Interviewer: The target is a type-4 uracil-DNA glycosylase, and the site mixes acidic and basic side chains with nonpolar patches. How does a small binder satisfy both charged and greasy surfaces?

Target sequence: MPKPHIPLEDIRAQVEACRKCPLADGRTQTVFGVGNPSARVLIVGEAPGKNEDLQGEPFVGKAGQYLNELLAIAGLAREHVFIANVLKCRPPGNRDPRPEEIELCTPYLREQTRTIDPEFIVTLGNFSTKFILKTEIGITRLHGTLQRAGKFKVFPIFHPAAAIYDGSKREALENDFATLGELLRASDAEKAAAPAAQVDSPATPAQPAEEAPAASQPAVEQSHLL

Starting 88-residue minibinder: SLSEAIEKLSEEEKPKFYKLFFDVMDNEDNPEEVDYSHFLVDEDGNLRASKPGEWENLSPEEKKEQRKRMFELVRSGRYEIYYQIVDQ

Designer: It meets the site mainly with its second and third helices. Every structure and effect on binding here is computed, not measured. Each mutant is compared with the incumbent, the best design so far.

Interviewer: Binder K19, in helix 2, forms a salt bridge with target D166. Is K19Y likely to strengthen binding?

Designer: No, it probably weakens it greatly. The mutant has no reliable predicted placement, perhaps because tyrosine cannot supply the charge pairing.

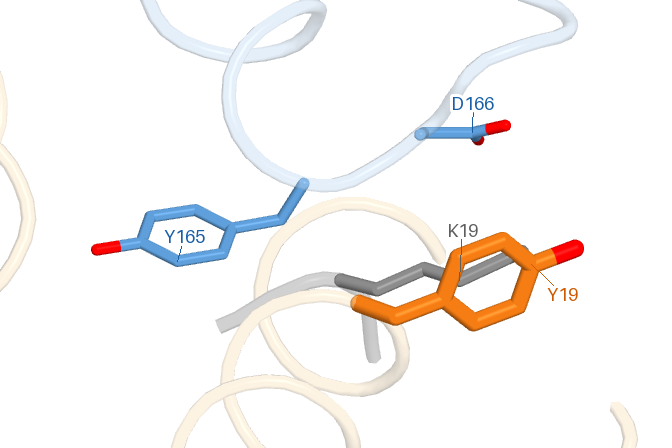
K19Y with target Y165 and D166, showing the old side chain in gray, the new in orange and target residues in blue. Throughout, dashed lines are the polar contacts of just the one model drawn; the text goes by what most predictions agree on, which may be fewer bonds.

Interviewer: Binder Y18 rests against target Y165, and R78, in helix 3, pairs with target E46. Would Y18R/R78H be a step backward?

Designer: Yes, predicted binding worsens. R18 still meets Y165 and H78 hydrogen-bonds to E46, but the binder shifts, and its Y79 and Y83 lose hydrogen bonds. Either replacement could be responsible.

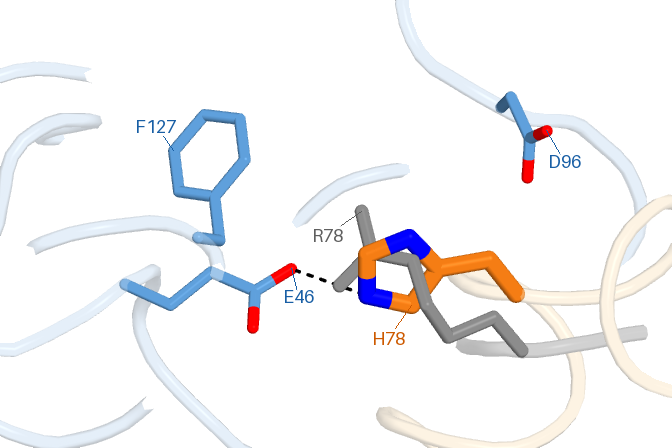
R78H with target E46, D96 and F127.

Interviewer: Binder R75, in helix 3, only grazes target D96. Does R75D make this a weaker binder?

Designer: Yes, far weaker in the prediction, with no dependable arrangement. A new acid near D96 may be repelled, though so faint a contact hardly explains the loss.

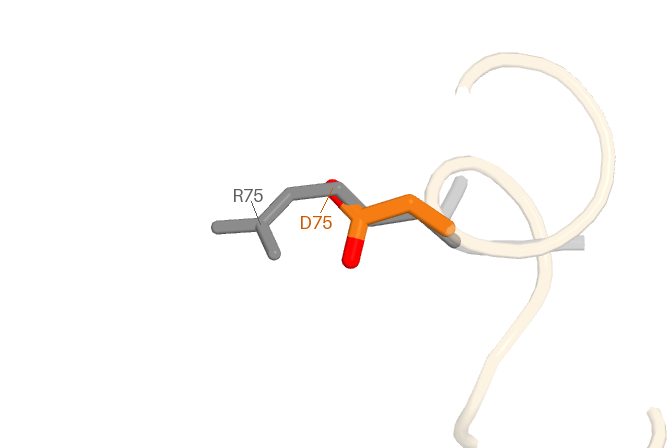
R75D, with no target residue close enough to draw.

Interviewer: Binder D26, in helix 2, lies against target I139 and F158. Is D26Q likely to strengthen binding?

Designer: No, it probably weakens it. Glutamine keeps both contacts, and binder D29 gains a hydrogen bond to the backbone of target G138, so the contacts leave this unexplained.

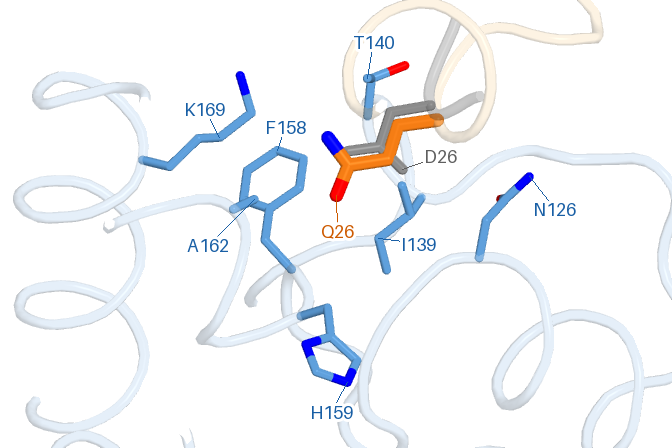
D26Q with surrounding target residues, including I139, F158 and K169.

Interviewer: Binder Y79, in helix 3, hydrogen-bonds to target E46 and touches A47, P91 and N94 through P97. Would Y79W be a step backward?

Designer: No, a predicted step forward, and it becomes the incumbent. Tryptophan gives up that bond but reaches target L87 and F127, keeping A47, D96 and P97. Binder D26 gains backbone bonds to target I139 and T140, while binder Y82 and Y83 lose hydrogen bonds. Nonpolar contact seems worth more here than the hydroxyl.

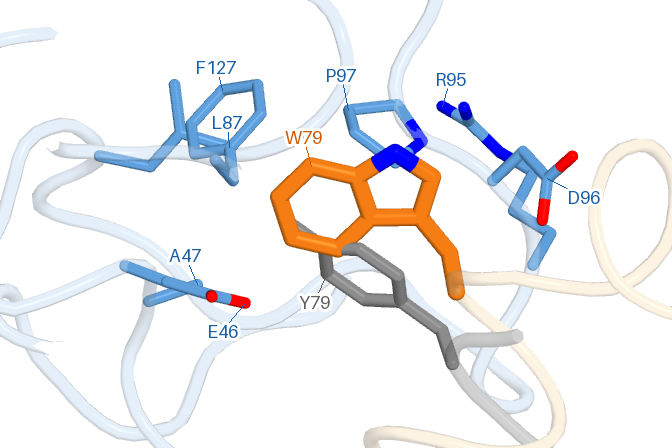
Y79W with target residues including A47, L87, P97 and F127.

Interviewer: Binder F21, in helix 2, has no consistent target contact, while R78 pairs with target E46 and touches F127. Does F21Y/R78Y make this a weaker binder?

Designer: No, a stronger one by prediction, so both carry forward. Y78 hydrogen-bonds to E46 and lies against F127, and binder W79 now touches E46. Y21 still makes no steady contact. Tyrosine plausibly suits a spot with both an acid and a ring, but neither replacement is isolated.

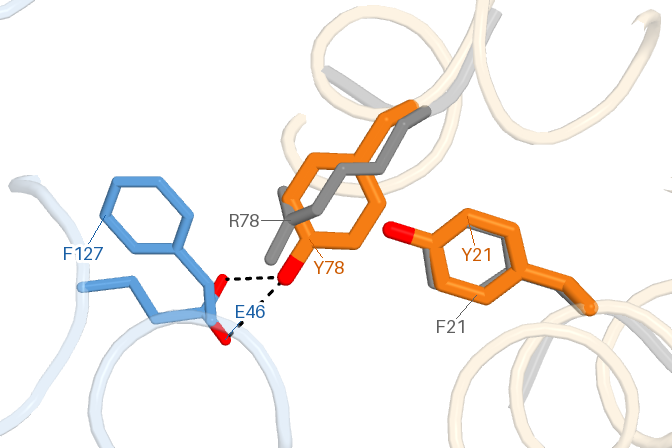
R78Y and F21Y with target E46 and F127.

Interviewer: Binder K19 still pairs with target D166, and S76, in helix 3, brushes target D96. Is K19E/S76G likely to strengthen binding?

Designer: No, it probably weakens it severely. E19 puts like charges together at D166, while G76 remains marginal to the interface. Repulsion is a likely cause, though glycine may also loosen the helix.

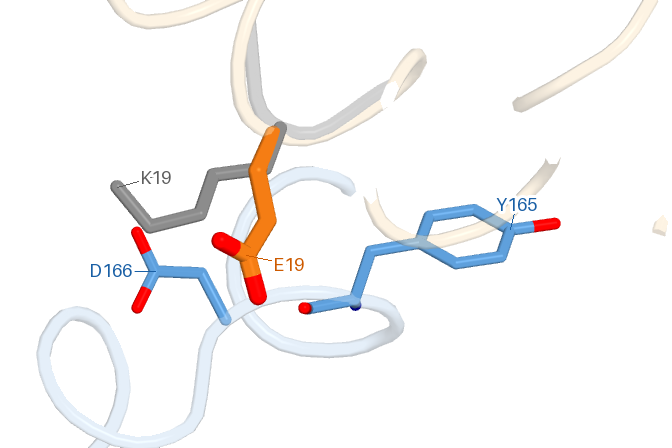
K19E with target Y165 and D166.

Interviewer: Binder S76 brushes target D96, and W79 touches target E46, A47, L87, D96, P97 and F127. Would S76A/W79F be a step backward?

Designer: No, predicted binding improves, making this the incumbent. F79 keeps those neighbors except E46, and the backbones of F79 and Y78 now hydrogen-bond to D96. Binder P15 and M25 gain contact with target Y165 and N126, respectively. A76 still hardly reaches the target. The smaller ring may seat better, or alanine may steady the helix.

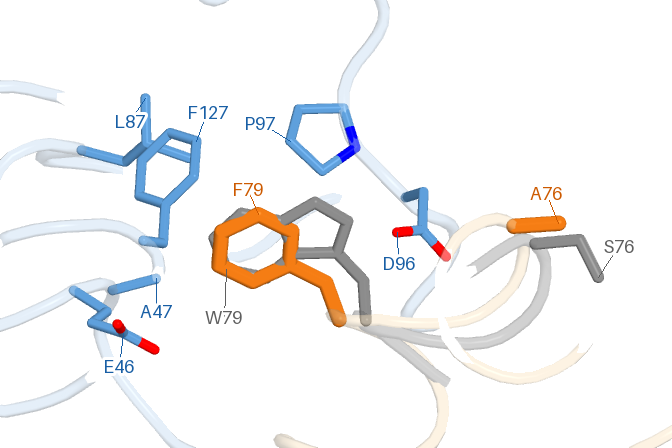
W79F and S76A with target residues including L87, D96, P97 and F127.

Interviewer: Binder G77, in helix 3, also skims target D96. Does G77R make this a weaker binder?

Designer: No, predicted binding is about unchanged, and the incumbent stays. Binder Q88 gains a hydrogen bond to target Y165, but the arginine forms no salt bridge with D96, so it apparently adds little.

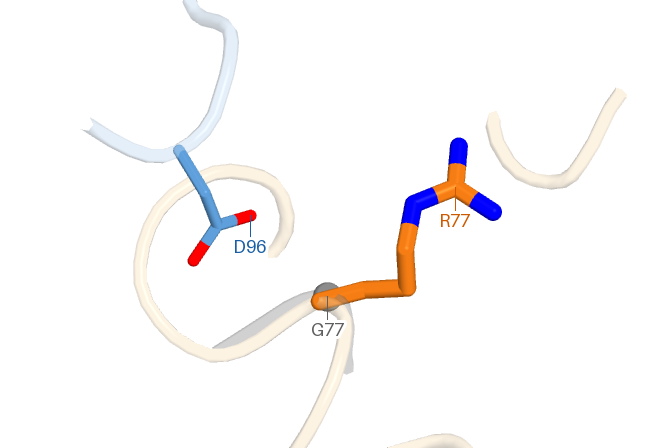
G77R with target D96.

Interviewer: Binder D29, in a loop, touches target I137, hydrogen-bonds to the G138 backbone and pairs with R141. Is D29Q likely to strengthen binding?

Designer: No, it probably weakens it sharply. Glutamine trades all that for a bond to the backbone of target E136, and binder M25, D26 and Y78 lose contacts too. The carboxylate appears to anchor this loop.

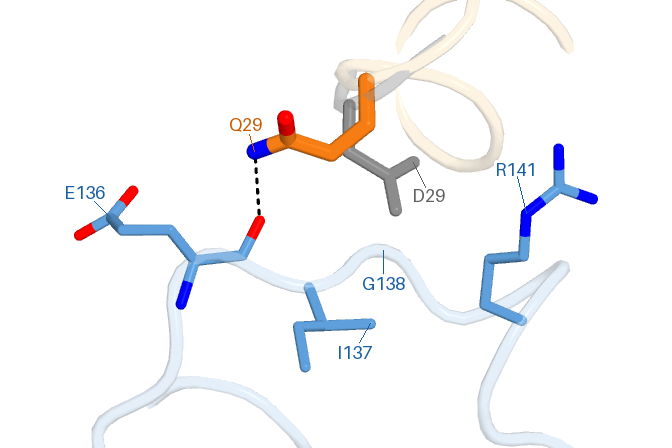
D29Q with target E136, I137, G138 and R141.

Interviewer: In helix 3, binder E80 bonds through its backbone to target D96 despite their like charges, and Y83 touches target A47, P91 and N94. Would E80H/Y83Q be a step backward?

Designer: Yes, modelled binding worsens. H80 removes the repulsion and adds a bond to D96, while Q83 bonds to target R90 and the P48 backbone. But binder Y78 loses target E46, and M25 loses N126. The new bonds may not repay those losses and the missing ring.

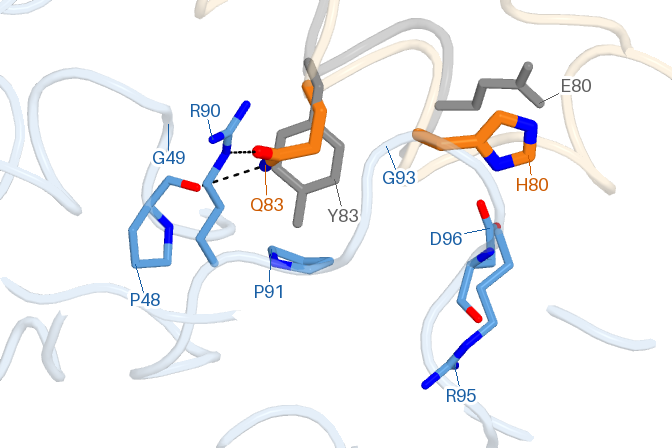
Y83Q and E80H with target residues including P48, R90, P91 and D96.

Interviewer: In helix 2, binder Y18 touches target Y165, and D23 pairs with target K169 while sitting near D166. Does Y18W/D23K make this a weaker binder?

Designer: Yes, it is expected to be much weaker. W18 keeps Y165. K23 pairs with D166, but the K169 pairing goes, as does binder K19's salt bridge. The lysines may compete, though tryptophan could contribute too.

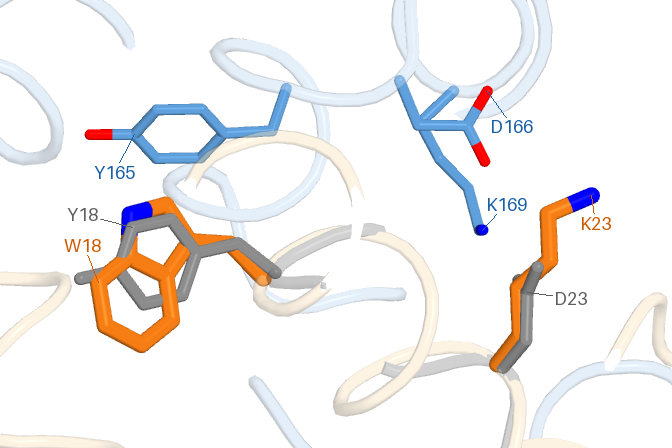
D23K and Y18W with target Y165, D166 and K169.

Interviewer: Also in helix 2, binder P15 meets target Y165, and F22 covers target A161 and A162. Is P15F/F22L likely to strengthen binding?

Designer: No, it probably weakens it. F15 keeps Y165, but L22 reaches only A162, and binder M25 and Y78 each lose an interaction with target N126. Leucine may cover the alanines less well, although its effect is not isolated.

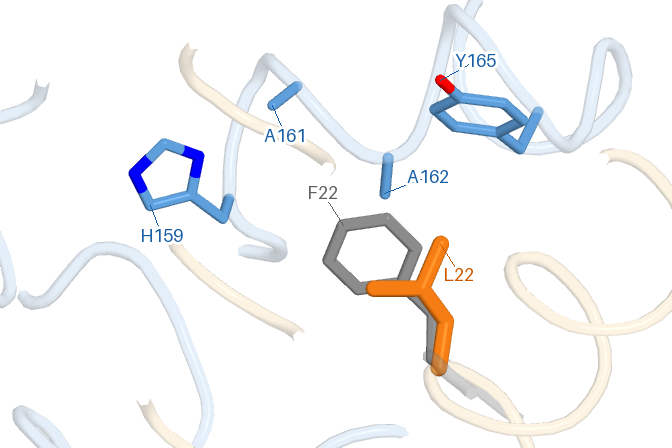
F22L with target H159, A161, A162 and Y165.

Interviewer: Binder K19 pairs with target D166, while Y78 engages target E46, D96, N126 and F127. Would K19R/Y78R be a step backward?

Designer: Yes, a large one in the prediction. R19 keeps the salt bridge, but R78 loses E46, N126 and a bond to the F127 backbone. Those losses could explain it, or arginine may fit poorly at 19.

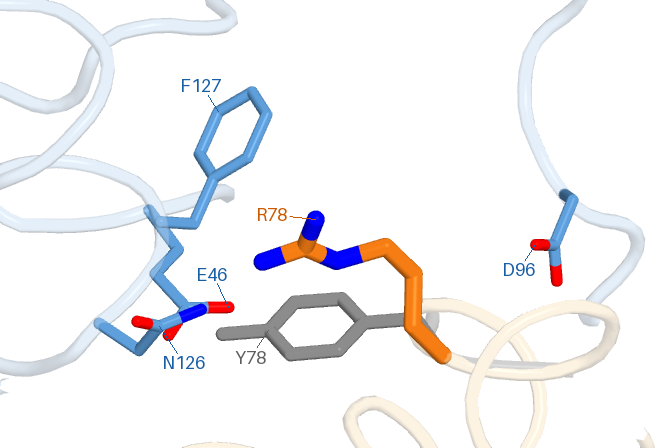
Y78R with target E46, D96, N126 and F127.

Interviewer: Binder N27, in helix 2, touches and hydrogen-bonds to target T140. Does N27T make this a weaker binder?

Designer: Yes, weaker as modelled. Threonine keeps both interactions, though binder Y78 loses touch with target N126. The local contacts offer no clear reason.

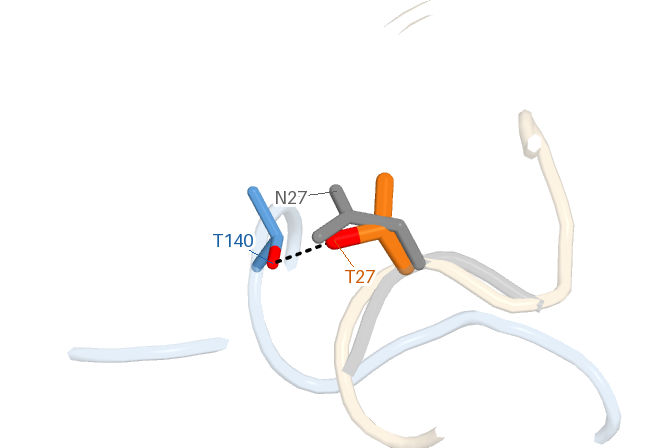
N27T with target T140.

Interviewer: Binder K19 has its salt bridge to target D166, and the terminal Q88 lightly touches target K62 and Y165. Is K19R/Q88I likely to strengthen binding?

Designer: No, it probably weakens it greatly, and no trustworthy placement emerges. K19R now appears in two poor mutants, which casts suspicion on it, but it never appears alone.

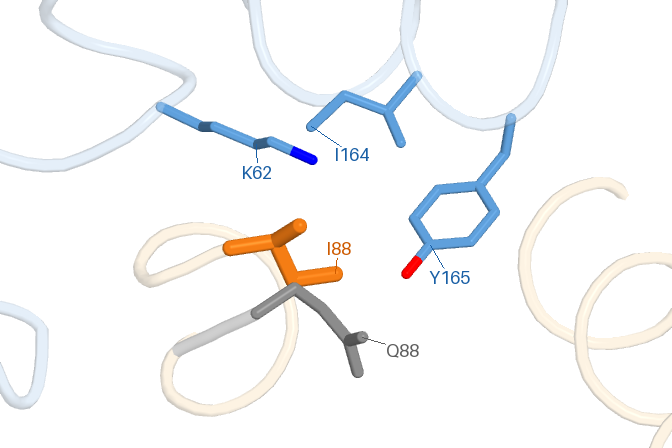
Q88I with target K62, I164 and Y165.

Interviewer: Binder F22 covers target A161 and A162. Y82, in helix 3, touches target E46, A47 and H159 and bonds to the A47 backbone. Would F22D/Y82R be a step backward?

Designer: Yes, predicted binding worsens drastically, leaving the binder's position uncertain. Swapping both rings for charges plausibly strips away packing and makes burial costly.

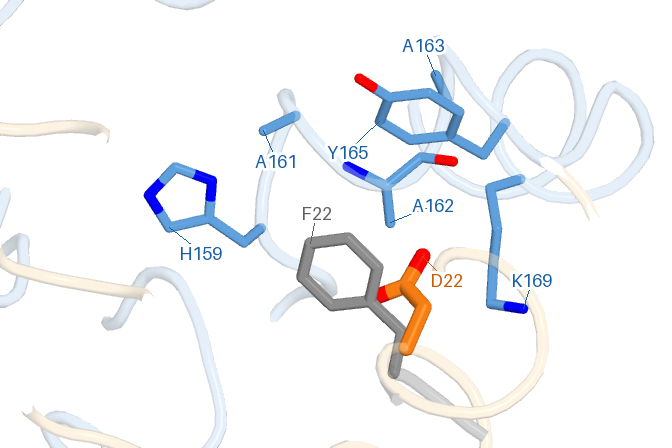
F22D laid onto the incumbent's pose, with target residues including A161 and A162.

Interviewer: Which design comes out best?

Designer: The one carrying F21Y/S76A/R78Y/Y79F. It is predicted to bind far better than the start, with a confidently modelled interface.

Final sequence: SLSEAIEKLSEEEKPKFYKLYFDVMDNEDNPEEVDYSHFLVDEDGNLRASKPGEWENLSPEEKKEQRKRMFELVRAGYFEIYYQIVDQ

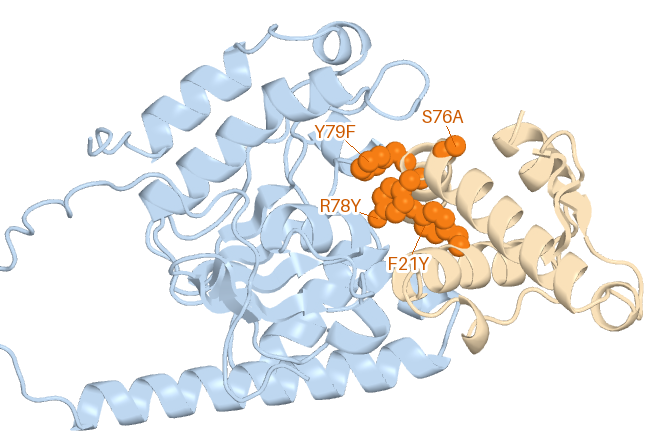
The final complex, with the target pale blue, the binder pale orange and side chains that differ from the start as orange spheres.

Interviewer: What does this target want from a binder?

Designer: The predictions favor an aromatic face on helix 3: a nonpolar ring at 79 against target L87, P97 and F127, tyrosine at 78 reaching target E46 and F127, and binder Y82 and Y83 retained. On helix 2 and the following loop, they favor binder F22 over the target's alanines, D26 and N27 kept, and matched charges, with binder K19, D23 and D29 facing target D166, K169 and R141, respectively.

They argue against an acid at 75, losing the lysine at 19 or the carboxylate at 29, and trading interface rings for polar or charged side chains. Several of these preferences rest on paired replacements, so they are less certain than those from single ones.